The target is a histidine phosphatase family protein from Kouleothrix sp.

Target sequence: MTDRLILIRHSQSRPAPGLAPSHYPLTELGRRRCRALAARLAAYAPDLIVASDERKTRETAALTAAHMGLPHVVAPDLHEHRREQVGWLAQEQFDASVQAGFAQPDARVFGEETFNQARDRFAGGVRAALAQHAGHRIAIVTHGTVLALFIAQHAGVAAMPFWHSLGMPAIVVVALPGYRLLEVVEQVRE

Starting binder sequence: SSEEIDKAFEIAIKPVEKELAILYKILKKFKKEGNKEGQEAVRKEAKPLQKIQEFLYDDFAPKHY

Computed backbone of the complex, before any changes:
């Protein structure tokens, strides 16, 4: 039985007008950082990498797993807060929307679900992945907003500052059971 | 404005990543040949471009979502 869960914000990706967020690829920098991510993850000894079903997380998981010699799989319900149909927002408008979402988590401030719906969906996805892979130490490759919602729920940190602190990629380690926060690596660099 | 910053980012990043792509092809060739002096020379050439790339992505036009 494993005593911890490793959570990862995907590596460097860049939003582009005309693509839905789930279709964003990693940048060349993001692909290159997966080697450094693998090196940093070795200290936690994961034996399986589980990705959300988005392009940037699948790419992060595949490259990182290859560097570590580990298997990787895709699992449901681990995707970002759904904002697939929002369209292009300037950074200041995007940050304000995210801040409003954290402030009003039961309201559909922007995107296609509330922040509490995203949180509960993601938490369910985590429980399902742990059950599916009982006996493994898994590393889940996921996204900034759902990660901030999950950690704020279980660790008593303020969601917006935590969300703002995460780089690409980032590592968050929690204890099992109960998801007590053990460590945050805000940014993995080469 | 955000639009101006995004345009400036695209102008700046494109030549940086184009040159890095060339250097990475040369590095791959030198690795295959076992040419360690060539590998080191390419890595030294790439380093400032990698620093500019990192600045552009992390600080100049930081990612969103």

All structures and changes in binding described here are computed predictions, not experimental observations.

## Round 1: Phe9, Asp58, Ala61, Tyr65

What happens when the binder's Phe9 goes to Leu, Asp58 to Phe, Ala61 to Val and Tyr65 to Trp? Phe9 in helix 1 rests against target Arg14, which Ala61 grazes. Asp58 in helix 2 forms salt bridges with target Arg33 and Arg189, and the terminal Tyr65 lies against target His10, Pro15, Tyr24 and Phe94.

Result: The variant ranks far worse, with no reliable placement on the target. Removing the acid between two arginines may contribute, but no mutation is tested alone.

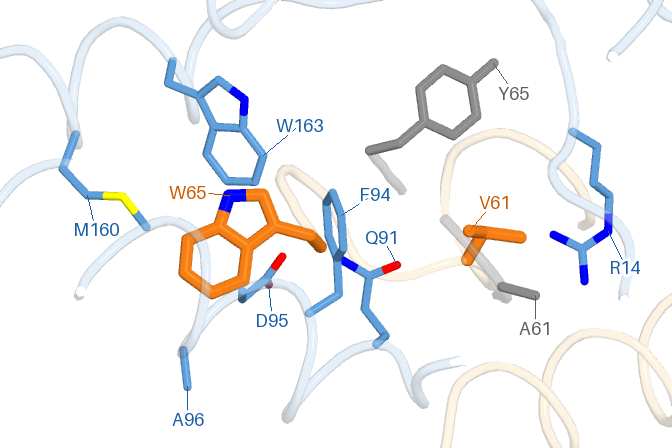
Tyr65 to Trp and Ala61 to Val, overlaid on the earlier pose near target Arg14, Phe94 and Trp163, with old side chains gray, new ones orange and target residues blue. The close-ups each come from a single predicted structure, whose polar contacts are dashed; the description keeps to bonds found in a majority of the models.

## Round 2: Asp58, Tyr65

How do Asp58 to Glu and Tyr65 to Glu fare? One lengthens the acid facing target Arg33 and Arg189; the other replaces the ring beside target Pro15 and Phe94.

Result: The modelled interaction gets stronger, making this the parent sequence. Glu58 keeps its salt bridges. Glu65 hydrogen-bonds to target Ser13 and pairs with target Lys56 while still touching Pro15 and Tyr24, suggesting that this site welcomes negative charge.

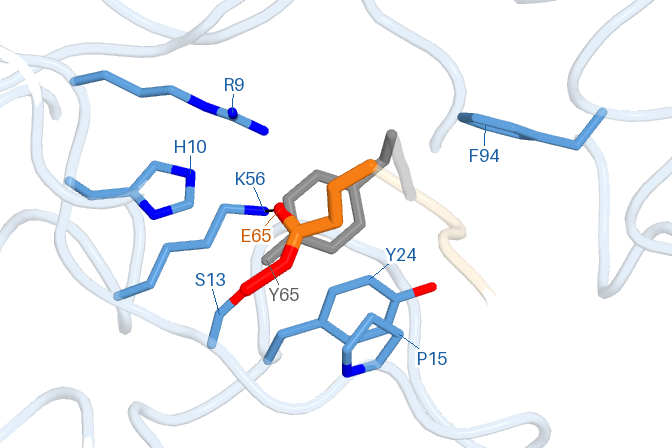
Tyr65 to Glu, with target Ser13, Pro15, Tyr24 and Lys56.

## Round 3: Lys7, Lys14, His64, Glu65

What about Lys7 to Glu, Lys14 to Glu, His64 to Gln and Glu65 to Asp? Neither helix 1 lysine has a lasting target contact. His64, in the binder's tail, touches target Pro15 and Trp88 and hydrogen-bonds to Gln91 and the Leu89 backbone. Glu65 pairs with target Lys56.

Result: This design comes out behind in the prediction. Gln64 keeps the Leu89 bond but loses the Gln91 bond and Pro15 contact, while Asp65 retains Lys56. Those losses could matter, as could the charge reversals away from the interface.

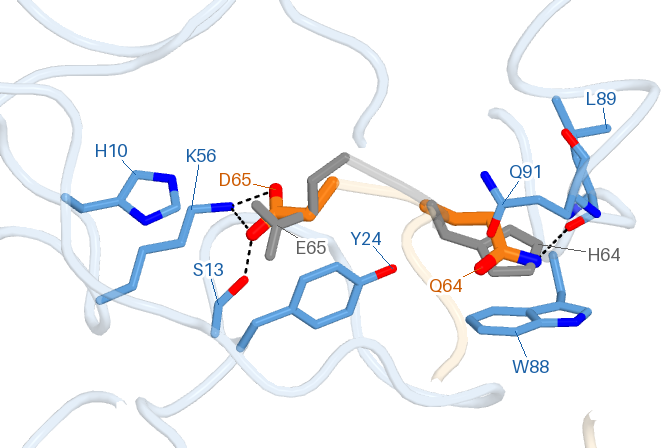
Glu65 to Asp and His64 to Gln, with target Ser13, Lys56, Trp88 and Gln91.

## Round 4: Glu10, Tyr57, Glu58, Lys63

Does the binder benefit from Glu10 to Met, Tyr57 to Leu, Glu58 to Tyr and Lys63 to Pro? Glu10 in helix 1 pairs with target Arg14. Tyr57 in helix 2 hydrogen-bonds to that arginine and covers target Gln12, Thr27 and Leu29. Glu58 engages target Arg33 and Arg189, and Lys63's backbone bonds to target Gln91.

Result: It ranks much worse, and no dependable pose emerges. Stripping several polar partners from the target's arginines is a plausible cause.

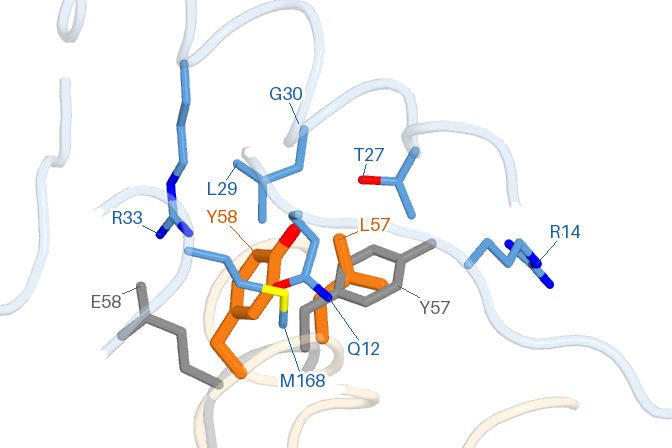
Glu58 to Tyr and Tyr57 to Leu, overlaid on the earlier pose near target Arg14, Leu29 and Arg33.

## Round 5: Gln50, Glu58, His64, Glu65

What follows from Gln50 to Glu, Glu58 to Asp, His64 to Arg and Glu65 to Asp? Gln50 in helix 2 leans on target Arg32, and His64 sits against target Pro15, Trp88 and Gln91. The two acids pair with target Arg33, Arg189 and Lys56.

Result: The combination is predicted to stabilize the complex and becomes the parent sequence. Arg64 preserves that packing and the bond to the target's Leu89 backbone. The shorter acids keep their salt bridges, and Asp65's backbone also bonds to target Arg9. Glu50 stays on Arg32, though near the like-charged target Glu190. Asp65 also appeared in round 3, so it does not decide the outcome alone.

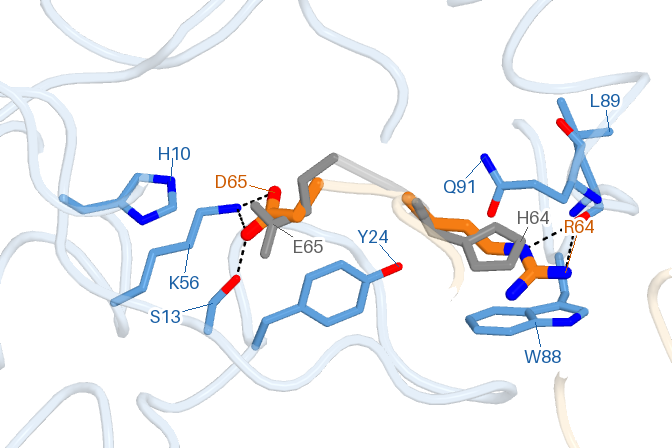
Glu65 to Asp and His64 to Arg, with target Ser13, Lys56, Trp88 and Leu89.

## Round 6: Asp58, Lys63

How does the complex respond to Asp58 to Ser and Lys63 to Arg? Asp58 bridges target Arg33 and Arg189, while Lys63 contacts target Gln91 through its backbone.

Result: The modelled interaction gets much weaker. Ser58 offers only a hydrogen bond to Arg189. Arg63 gains packing and hydrogen bonding with target Trp163 but lies near the positive target Arg9. Lost charge pairing and added repulsion may both count.

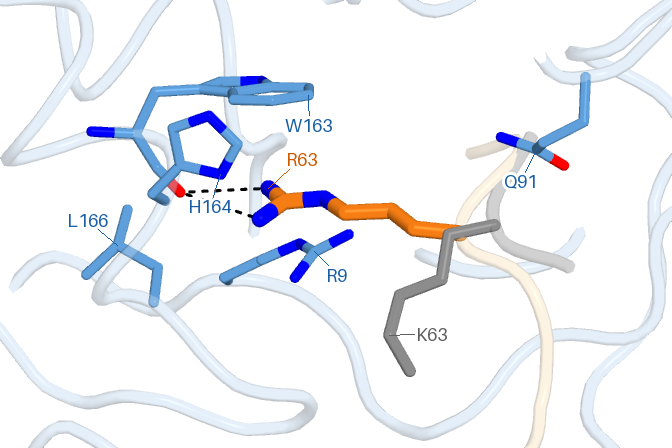
Lys63 to Arg, with target Arg9, Gln91 and Trp163.

## Round 7: Asp6, Tyr24

What do Asp6 to Lys and Tyr24 to Thr do in helix 1? Asp6 only brushes target Trp88, and the binder's Tyr24 hydrogen-bonds to target Arg32.

Result: The pair ranks worse. Lys6 remains peripheral, and Thr24 is probably too short to reach Arg32. Contacts shift elsewhere too, with binder Glu17 replacing Glu10 as the acid on target Arg14.

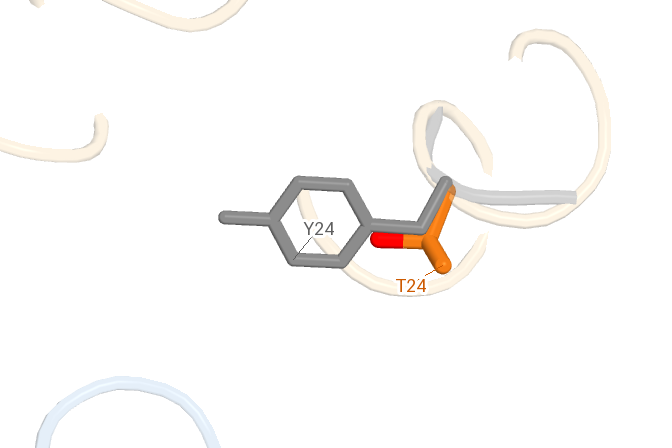
Tyr24 to Thr, with the old binder laid onto the new pose and no target residue near enough to draw.

## Round 8: Glu10, Arg64

Are Glu10 to Val and Arg64 to Met useful swaps? Glu10 pairs with target Arg14, and Arg64 combines packing around target Trp88 with a bond to the Leu89 backbone.

Result: The variant falls far behind in the prediction. Val10 makes no lasting contact. Met64 still packs but cannot donate the hydrogen bond, and binder Ser2 loses target Gln91 and Glu92. Hydrophobic contact apparently does not replace these polar links.

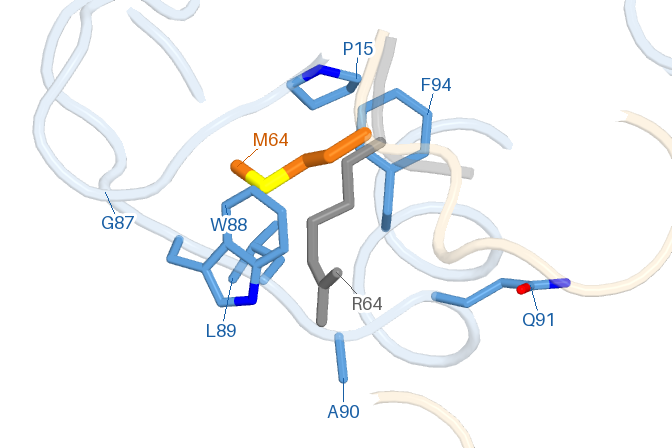
Arg64 to Met, with target Pro15, Trp88, Leu89 and Phe94.

## Round 9: Ser2, Tyr24, Tyr57, Arg64

Where do Ser2 to Gln, Tyr24 to Leu, Tyr57 to Phe and Arg64 to Leu lead? Ser2, at the start of helix 1, hydrogen-bonds to target Glu92, binder Tyr24 to target Arg32, and Arg64 to the target's Leu89 backbone. Tyr57 rests on target Gln12, Thr27 and Leu29.

Result: These mutations are predicted to destabilize the complex greatly. Gln2, Phe57 and Leu64 keep their packing, but Leu24 loses contact. The hydrogen bonds to Glu92, Arg32 and Leu89 disappear, which likely explains the decline.

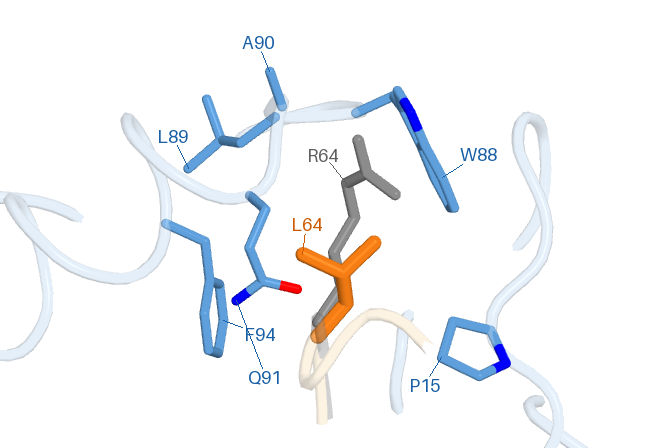
Arg64 to Leu, with target Pro15, Trp88, Gln91 and Phe94.

## Round 10: Glu50, Asp58

What is the effect of Glu50 to Met and Asp58 to Arg? Glu50 touches target Arg32 close to Glu190, and Asp58 pairs with target Arg33 and Arg189.

Result: The design ranks worse. Met50 keeps the Arg32 contact without the unfavorable charge, but Arg58 finds no stable partner. Reversing the charge beside two arginines is the likelier cost.

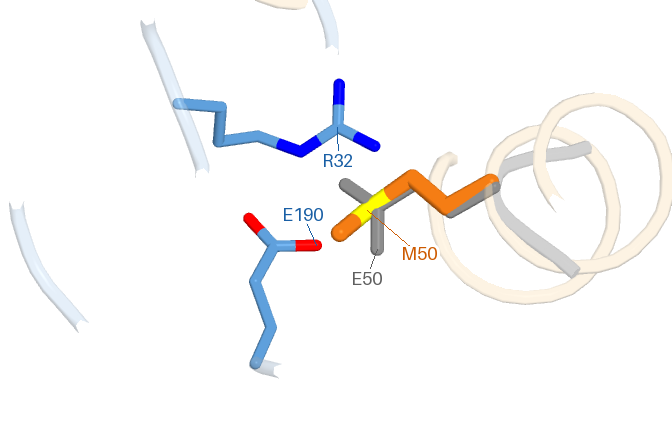
Glu50 to Met, with target Arg32 and Glu190.

## Round 11: Ser2, Glu10, Gln53, Pro62

How about Ser2 to Arg, Glu10 to Leu, Gln53 to Leu and Pro62 to Met? Ser2 and the tail's Pro62 touch target Gln91, and Glu10 pairs with target Arg14. Gln53 in helix 2 hydrogen-bonds to target Glu28 and Arg32.

Result: The prediction puts this variant far behind, without a trustworthy pose. Leucine cannot supply the polar contacts at 10 or 53, though the cause remains unresolved.

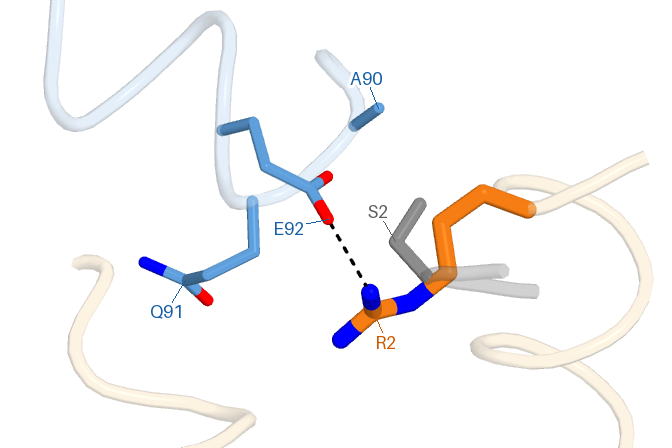
Ser2 to Arg, with target Ala90, Gln91 and Glu92.

## Round 12: Ser1, Asp6, Gln53, Glu54

What comes of Ser1 to Thr, Asp6 to Gln, Gln53 to Glu and Glu54 to Asn? Ser1 and Asp6 make little or no contact. Gln53 bonds to target Glu28 and Arg32, and its neighbor Glu54 pairs with target Arg33 but sits near Glu190.

Result: This design comes out ahead in the prediction and is now the parent sequence. Glu53 forms a salt bridge with Arg32, while neutral Asn54 hydrogen-bonds to Arg33 without repelling Glu190. Thr1 and Gln6 stay marginal, so moving the charge along helix 2 is the likeliest benefit. Elsewhere, binder Glu17 takes over target Arg14 from Glu10.

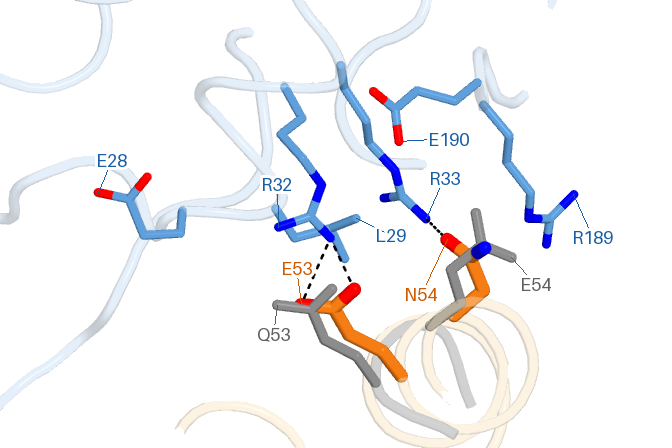
Glu54 to Asn and Gln53 to Glu, with target Arg32, Arg33 and Glu190.

## Round 13: Ser2, Glu53

How do Ser2 to Lys and Glu53 to Ile compare? Ser2 contacts target Gln91 and Glu92, while Glu53 lies on target Leu29 and pairs with Arg32.

Result: The modelled interaction weakens sharply. Lys2 gains a salt bridge to target Asp95 but loses the Glu92 bond, and Ile53 merely skims Leu29. The new charge pair seemingly cannot offset losing Arg32.

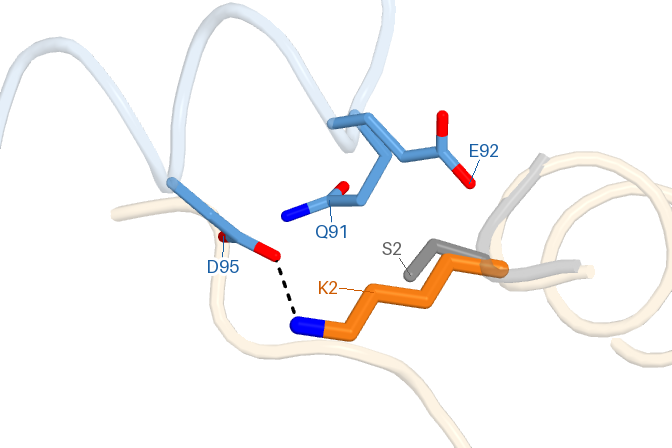
Ser2 to Lys, with target Gln91, Glu92 and Asp95.

## Round 14: Thr1, Glu53, Asp58, Asp65

What if Thr1 goes to His, Glu53 to Phe, Asp58 to Tyr and Asp65 to Tyr? Thr1 grazes target Glu92, and the acids pair with target Arg32, Arg33, Arg189 and Lys56.

Result: The variant ranks far worse and has no convincing docked position. Neutral rings cannot form those salt bridges, which probably accounts for it.

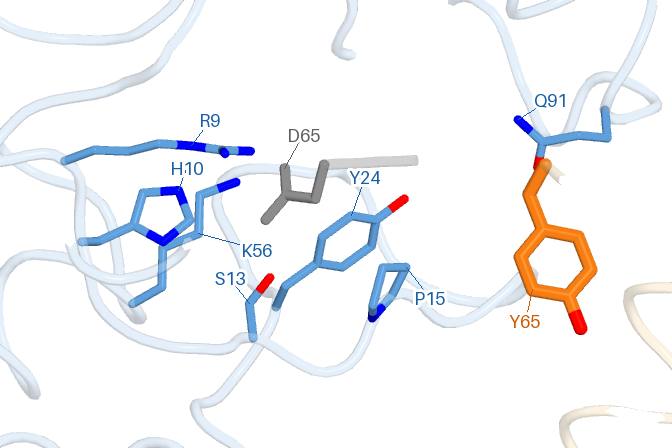
Asp65 to Tyr, overlaid on the earlier pose near target Arg9, Ser13 and Lys56.

## Round 15: Glu3, Glu53, Lys63, Asp65

What do Glu3 to Leu, Glu53 to Tyr, Lys63 to Asn and Asp65 to Glu bring? Glu3 in helix 1 bonds to the target's Gln91 backbone, and Lys63 rests on target Trp163. Glu53 and Asp65 pair with target Arg32 and Lys56, respectively.

Result: It lands far behind in the prediction, with its placement uncertain. Glu65 was accommodated earlier, so the other mutations, particularly the lost acid at 53, are more suspect.

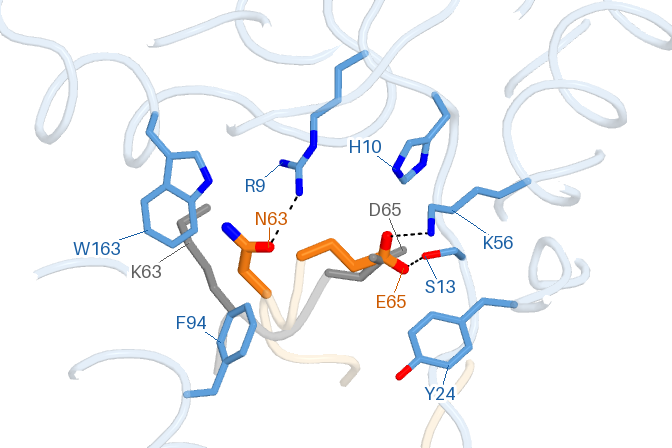
Asp65 to Glu and Lys63 to Asn, with target Arg9, Lys56 and Trp163.

## What the predictions favor

The best design comes from round 12. It ranks far better than the start and has a confidently predicted interface.

Final binder sequence: TSEEIQKAFEIAIKPVEKELAILYKILKKFKKEGNKEGQEAVRKEAKPLEKIENFLYDDFAPKRD

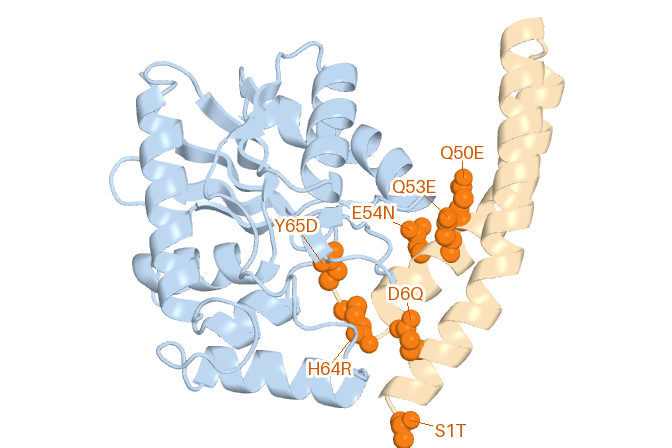
The final complex, with the target pale blue, the binder pale orange and side chains that differ from the start as orange spheres.

The predictions favor acids facing the target's positive residues: Glu53 at Arg32, Asp or Glu at 58 between Arg33 and Arg189, and Asp or Glu at 65 beside Lys56 and Ser13. Position 54, near target Glu190, appears to suit a neutral polar side chain such as Asn.

Binder position 64 seems to need both packing against target Pro15 and Trp88 and a hydrogen bond to the Leu89 backbone, as Arg provides. Around these positions, binder Tyr57 covers target Leu29, binder Tyr24 reaches Arg32, Glu17 meets Arg14, and Ser2 and Glu3 hold Gln91 and Glu92.

The modelled results argue against removing the acid at 58, placing hydrophobic residues at 10, 53 or 64, and shortening binder Tyr24. Because mutations always came in groups, these preferences are inferred from recurring patterns.